Designing an antibody Fv against the chi subunit of DNA polymerase III

The target is the chi subunit of DNA polymerase III: MSQALFYVLEPTSPAATTDGQLKFVCQLAHYYYSQNARVYVLAQDKEQALLIDEALWQYDVSEFTPHNLVGEGPKSGSPIEIGWGTLRSSGRRHVLINLAQEVASFAVSFAQVVDFVPCEEKSKQQARERYKIYRNAGRAMQTEILK

The starting Fv, with VH and VL each numbered sequentially: VH: EVQLQESGPSLVKPSQTLSLTCSVTGDSITSRFWSWIRKFPGNKLEYMGYISISGSTFYHPSLKSRISITRDTSKNQHYLQLSSVTTEDTATYYCANLLLYYWGEGTLVTVSA VL: DIVLTQSPATLSVTPGDSVSLSCRASQSVYLHLHWYQQKSHESPRLLIKYADILMSGIPSRFSGSGSGTDFTLSINSVETEDFGMYFCQQRYEWLLTFGGGTKLEIK

Predicted starting complex, target first:
Amino acid sequence: MSQALFYVLEPTSPAATTDGQLKFVCQLAHYYYSQNARVYVLAQDKEQALLIDEALWQYDVSEFTPHNLVGEGPKSGSPIEIGWGTLRSSGRRHVLINLAQEVASFAVSFAQVVDFVPCEEKSKQQARERYKIYRNAGRAMQTEILK
Amino acid sequence: EVQLQESGPSLVKPSQTLSLTCSVTGDSITSRFWSWIRKFPGNKLEYMGYISISGSTFYHPSLKSRISITRDTSKNQHYLQLSSVTTEDTATYYCANLLLYYWGEGTLVTVSA
Amino acid sequence: DIVLTQSPATLSVTPGDSVSLSCRASQSVYLHLHWYQQKSHESPRLLIKYADILMSGIPSRFSGSGSGTDFTLSINSVETEDFGMYFCQQRYEWLLTFGGGTKLEIK
Repeated sequence: MSQALFYVLEPTSPAATTDGQLKFVCQLAHYYYSQNARVYVLAQDKEQALLIDEALWQYDVSEFTPHNLVGEGPKSGSPIEIGWGTLRSSGRRHVLINLAQEVASFAVSFAQVVDFVPCEEKSKQQARERYKIYRNAGRAMQTEILK
Repeated sequence: EVQLQESGPSLVKPSQTLSLTCSVTGDSITSRFWSWIRKFPGNKLEYMGYISISGSTFYHPSLKSRISITRDTSKNQHYLQLSSVTTEDTATYYCANLLLYYWGEGTLVTVSA
Repeated sequence: DIVLTQSPATLSVTPGDSVSLSCRASQSVYLHLHWYQQKSHESPRLLIKYADILMSGIPSRFSGSGSGTDFTLSINSVETEDFGMYFCQQRYEWLLTFGGGTKLEIK
């Protein structure tokens, strides 16, 4: 059964800031990796993808969070891959962590989608549109509030 | 803003231990990786190693038998110790974050009899 | 170890000249190549990250290009404040390495 999980960011949430969002994305990617899931983190653009790469680089090495930008690394990619725009992950993956404004055409291939509702009104409207697309695709919808 | 400042003796005798302190302001030392880099006469830069958020360390293979990077969270400082120094360890020593975006001012350490 | 080879070792130029500095890696580092400037009595300053991303506050006359093993730092119309050392640095693997540097000096 395909699922979609939305995190609703409250203005006072640590994750509502740019740096806080990056840290939370790293925590999510690590969580799914620790559950033996293969993860694709889809950024809006290359700049955001590189910020996520930097943040994962600085994640605690002792737990080793293997990752690569799409097109780099092993033949089948690391357990966590980071892409942007319309770039597709290498091979099949279980979890999509979406930071892009629009739903990617390949989102249907992921059993689990994780998405966000930001604080800013324009971004909230974009998130409502993504929510409708996932729901209309038949996904089981879930929402969590981040305080 | 994050600021880094190295301190310690500027002159060390051969066979002694070089000990340097990096004082950090503007952030907690447990929120980032911290690195040491040195620059030899002749402008050659060498990455020496880091201490991670969890306290794990990585050291340059050529230094592994002589180097120690530690920290004191109550003082918000991290430290470099390099044992059994020779004149070849004469360099300007820098502390920095892992990504090398923030660098200290550097401190020249001369190893001389 | 990933070895970075910079050339030329020294560039002597007149202000207003345009220059290119080369960095070659012993194996592919993809886009994980960064450029630093170090002026006399200063700490290194990051100019360009990920081969071609200009850091905030760095003049637009600086630019970077390349991927894989061959990288170039370009300075369009060198100014007097640009003289100093330039280092490339890779952050593809844990053992970070630097190039030997290019000294940009006044002719």

The structures and binding effects described here may be plausible, but all are computed rather than measured.

1. VL Y50A seems to diminish predicted affinity sharply. In the starting design, this CDR-L2 tyrosine lies against Leu50 and Glu54 of the target and hydrogen-bonds to Asp53, all on a helix. Alanine has neither the ring nor the hydroxyl, and the mutant cannot be placed on the target with any confidence. The tyrosine is probably an anchor, and the starting design remains the running best.

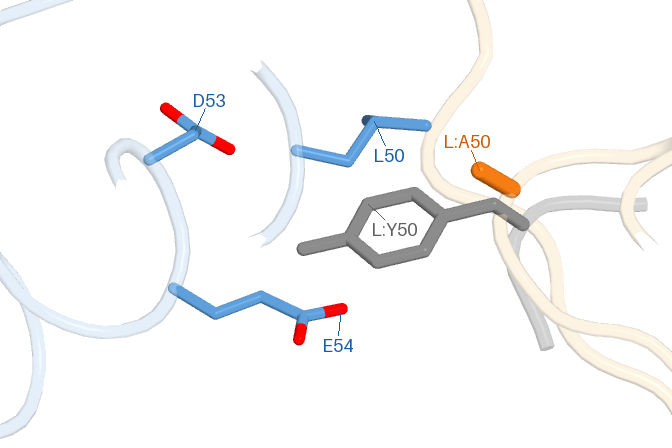
VL Y50A beside target Leu50, Asp53 and Glu54, with the old side chain in gray, the new one in orange and target residues in blue. In every panel, a dashed line is a polar contact in that particular model; only those that persist from model to model count as bonds in the text.

2. Here VL H32R/W94P raises predicted binding. His32 in CDR-L1 touches the target's Leu69 and hydrogen-bonds to Glu72, whereas the longer, positively charged arginine forms salt bridges with both Asp53 and Glu72. In CDR-L3, proline gives up most of the contact that Trp94 makes with target Trp57. Elsewhere, VH Ile53 gains a backbone hydrogen bond to target Asp60. The salt bridges are a likely source of the gain, though the two substitutions are not tested separately. Both are carried forward.

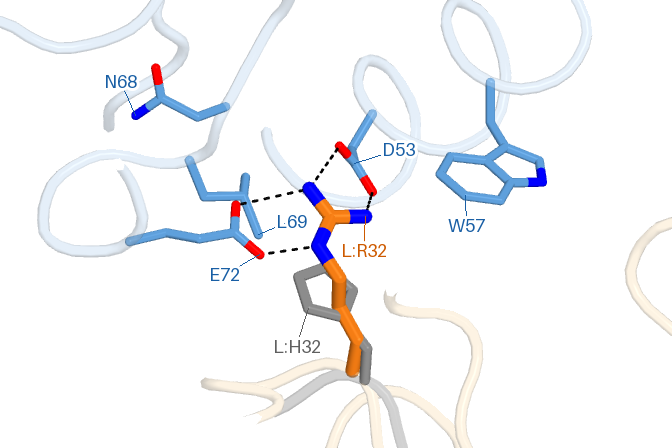
VL H32R among target Asp53, Trp57, Asn68, Leu69 and Glu72.

3. Carrying VH F33V/VL E93T, the binder is predicted to hold the target more tightly than the running best does. Phe33 in CDR-H1 rests against target Gln58 and Asp60. Valine keeps the Gln58 contact and adds hydrogen bonds to it through the backbone, perhaps because a smaller side chain lets the loop approach. CDR-H2 loses hydrogen bonds to Asp60, while its Ile53 gains contact with target Tyr59 and Val61. VL position 93 only grazes target Trp57 before and after, so the valine is the likelier, but unproven, contributor. This mutant becomes the running best.

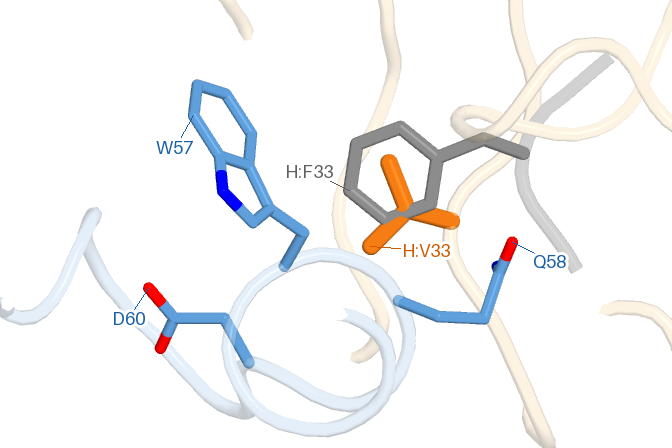
VH F33V with target Trp57, Gln58 and Asp60.

4. VL L31R against the running best: a large advantage in predicted binding to the running best. Leu31 in CDR-L1 makes a hydrophobic contact with target Leu69. Arginine instead brings a positive charge close to target Lys46, and the neighbouring VL Arg32 loses some contact with Glu72. Repulsion plausibly explains the drop, even with acidic residues nearby, and leucine stays.

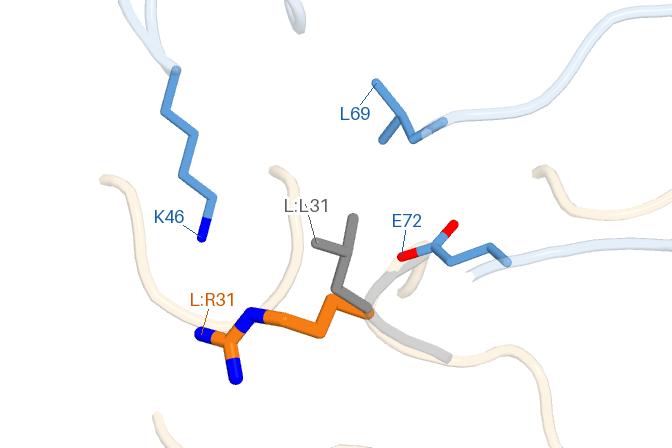
VL L31R near target Lys46, Leu69 and Glu72.

5. Given VH L98I, binding is expected to improve. Leucine at this CDR-H3 position touches target Trp57, while isoleucine reaches both Trp57 and Gln58. The two side chains are the same size, but isoleucine branches closer to the backbone, which may fit this surface better. The substitution is kept.

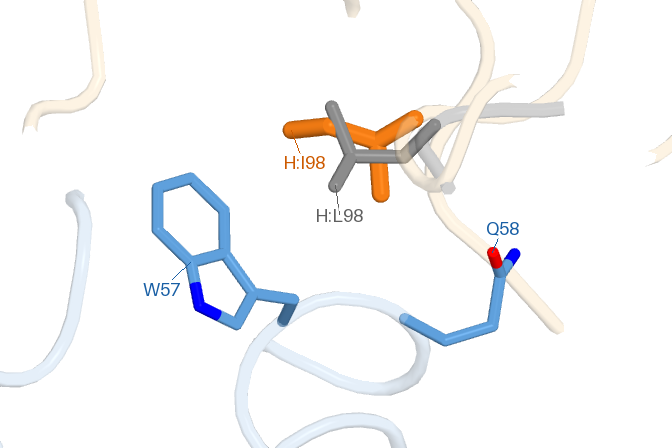
VH L98I beside target Trp57 and Gln58.

6. VL L31I seems to leave predicted affinity intact. Isoleucine leans on target Leu69 just as leucine does, suggesting that this spot accepts either hydrophobic shape. With no clear gain, the running best keeps leucine.

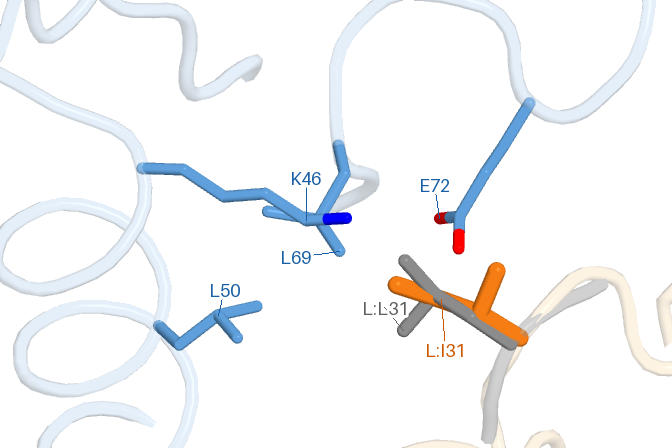
VL L31I with target Lys46, Leu50, Leu69 and Glu72.

7. Here VH S31R/I98V lowers modelled binding. Ser31 in CDR-H1 brushes target Lys23, Gln58 and Tyr59, and arginine finds no lasting partner. Val98 still meets Trp57 and Gln58, but with one carbon fewer. VH Val33 loses its backbone-to-backbone hydrogen bond with Gln58, VH Ile53 leaves target Val61, and VL Arg32 sits less snugly against Glu72. Either substitution could be loosening the fit, and neither is kept.

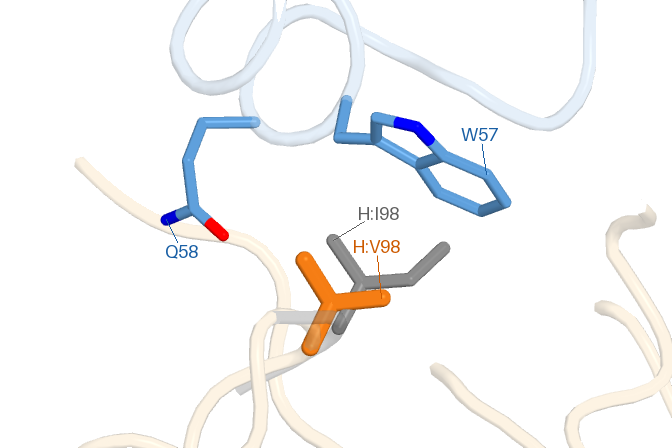
VH I98V next to target Trp57 and Gln58.

8. Carrying VH L99Y/VL R32Y, the binder forms a predicted interaction far weaker than that of the running best. Leu99 in CDR-H3 nestles against target Glu54, Trp57 and Gln58, and Arg32 pairs with Asp53 and Glu72. The mutant has no reliable bound structure, so its new contacts are unknown. A neutral tyrosine cannot replace the salt bridges, and a ring at position 99 may crowd the helix, but the blame cannot be divided. The running best stands.

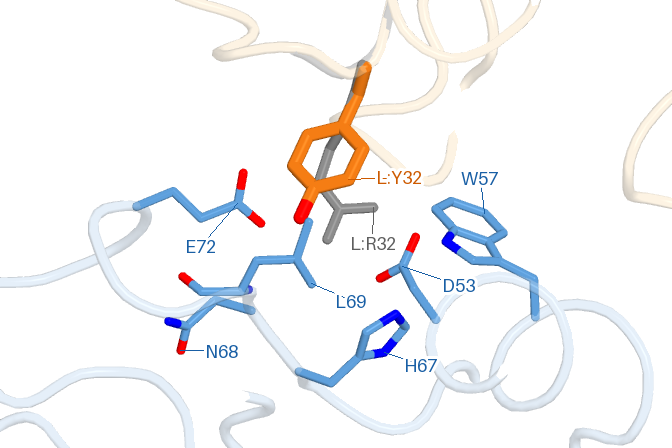
VL R32Y, laid onto the earlier design's pose, with target Asp53, Trp57, His67, Asn68, Leu69 and Glu72.

9. VH I53V against the running best: the predicted advantage goes to the mutant. Ile53 in CDR-H2 contacts target Tyr59 and Val61 and shares a backbone hydrogen bond with Asp60. Valine keeps all of this and also settles against Asp60, while VH Ser52 gains a hydrogen bond to the backbone of Val61. The shorter side chain apparently lets the two loops fit more closely, and it is carried forward.

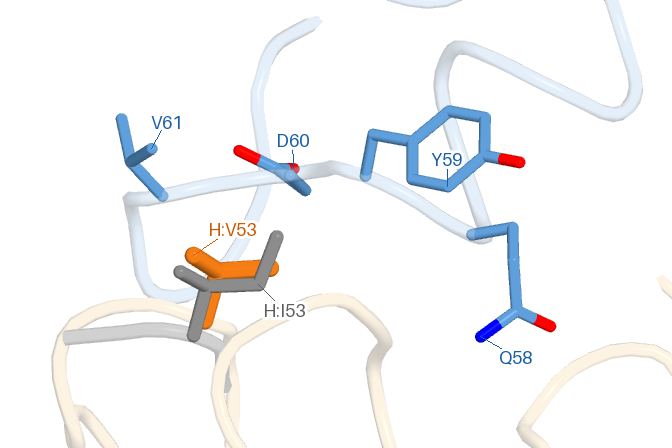
VH I53V alongside target Gln58, Tyr59, Asp60 and Val61.

10. Given VL V29I/I53V, binding is expected to be about the same. Position 29 has no stable contact with the target as either residue, and position 53 in CDR-L2 only skims target Leu50. VL Tyr50 adds contact with target Asp53, to no evident benefit. Neither substitution is adopted.

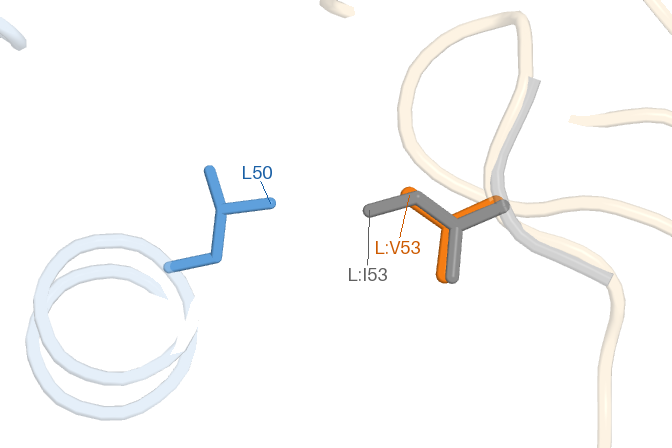
VL I53V near target Leu50.

11. VL V29I alone seems to preserve predicted affinity. Again, neither side chain engages the target. Elsewhere, VH Phe58 takes over from VH Ser56 in touching target Glu63. The running best is unchanged.

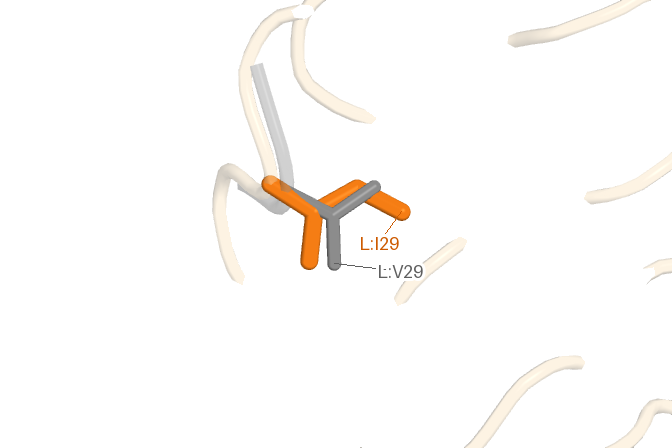
VL V29I, with no target residue close enough to draw.

12. Here VL M55L keeps computed binding steady. Neither methionine nor leucine at this CDR-L2 position holds a contact with the target. New contacts appear between VH Ser56 and target Ser62, and between VL Leu96 and target Trp57, but they bring no clear gain, and methionine stays.

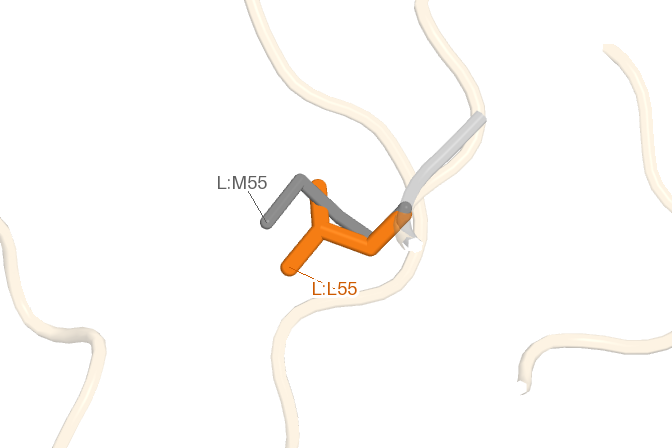
VL M55L, with no target residue near enough to show.

13. Carrying VH F58L/VL Y92K, the binder roughly matches the running best in predicted strength. Leu58 makes fuller contact with target Glu63 than phenylalanine does. Tyr92 hardly reaches target Trp57 and Gly73, whereas lysine forms a salt bridge with Glu72. VL Tyr30 gains contacts along target Leu69 to Gly71, while VL Leu31 loses Leu69. The extra salt bridge may add little because VL Arg32 already pairs with Glu72. The substitutions are not kept.

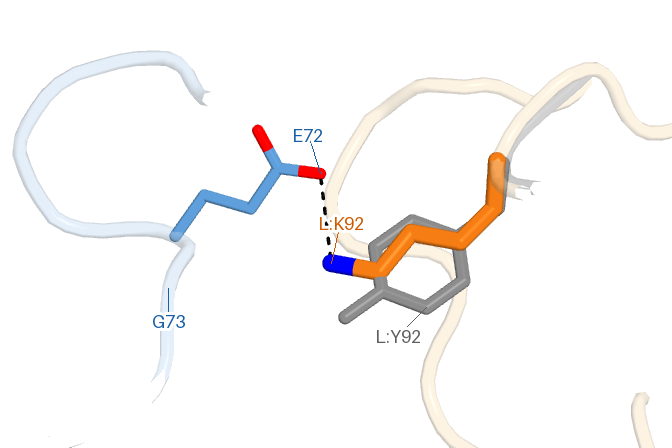
VL Y92K beside target Glu72 and Gly73.

14. VH I98F/VL Y30S against the running best: predicted binding favors the running best by a wide margin. Phe98 touches target Trp57 but loses isoleucine's contact with Gln58, while Ser30 still meets target Glu72 as tyrosine does. VH Val33 loses its backbone-to-backbone bond with Gln58 and its contact with Asp60, and VH Tyr50 loses a hydrogen bond to the Glu63 backbone. The bulky ring may push VH out of position, although removing the VL tyrosine could also matter. Both substitutions are dropped.

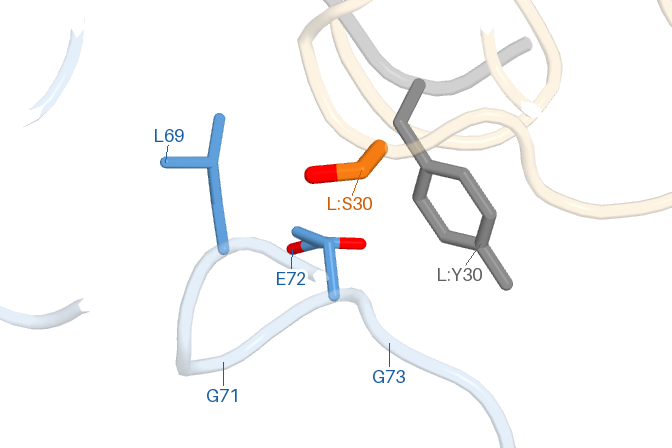
VL Y30S with target Leu69, Gly71, Glu72 and Gly73.

The best design overall is mutant 9, which carries VH F33V/I53V/L98I and VL H32R/E93T/W94P. It is predicted to bind far better than the starting Fv, and its interface is modelled with confidence.

Its sequence: VH: EVQLQESGPSLVKPSQTLSLTCSVTGDSITSRVWSWIRKFPGNKLEYMGYISVSGSTFYHPSLKSRISITRDTSKNQHYLQLSSVTTEDTATYYCANILLYYWGEGTLVTVSA VL: DIVLTQSPATLSVTPGDSVSLSCRASQSVYLRLHWYQQKSHESPRLLIKYADILMSGIPSRFSGSGSGTDFTLSINSVETEDFGMYFCQQRYTPLLTFGGGTKLEIK

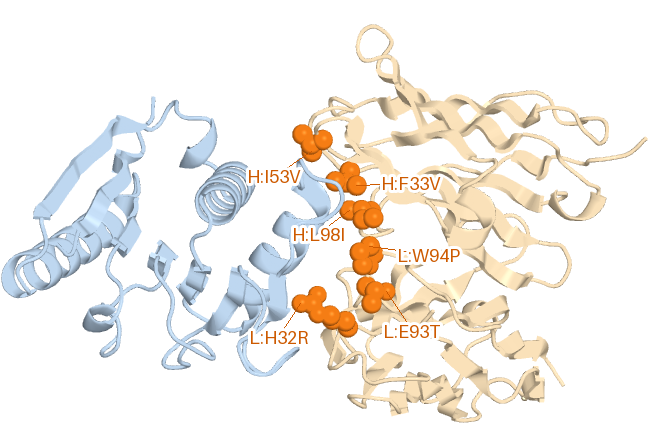
The final complex, with the target in pale blue, the binder in pale orange and side chains that differ from the start as orange spheres.

What does this target want from a binder? Around its Trp57 and Gln58, the predictions favor compact aliphatic side chains: valine at VH 33, isoleucine at VH 98 and leucine at VH 99. Size appears to matter, since mutants with valine or phenylalanine at 98 fare worse, though each carries a second substitution. Along target Tyr59 to Glu63, they favor a small branched residue at VH 53, with VH Tyr50, Ser52 and Ser54 hydrogen-bonding to the target's backbone.

The target's acidic residues are best met by positive charges and hydrogen-bond donors. VL Arg32 spans Asp53 and Glu72, while VL Lys49 and VH Tyr101 engage Glu54. VL Tyr50 offers the helix both a ring and a hydroxyl, and either leucine or isoleucine at VL 31 covers target Leu69.

The predictions argue against cutting VL Tyr50 down to alanine or placing a positive charge at VL 31, near target Lys46. Less directly, they discourage aromatic bulk at VH 98 and 99 and the loss of VL Arg32 or Tyr30. Conservative substitutions at VL 29, 53 and 55, at or beyond the edge of the interface, are expected to make little difference.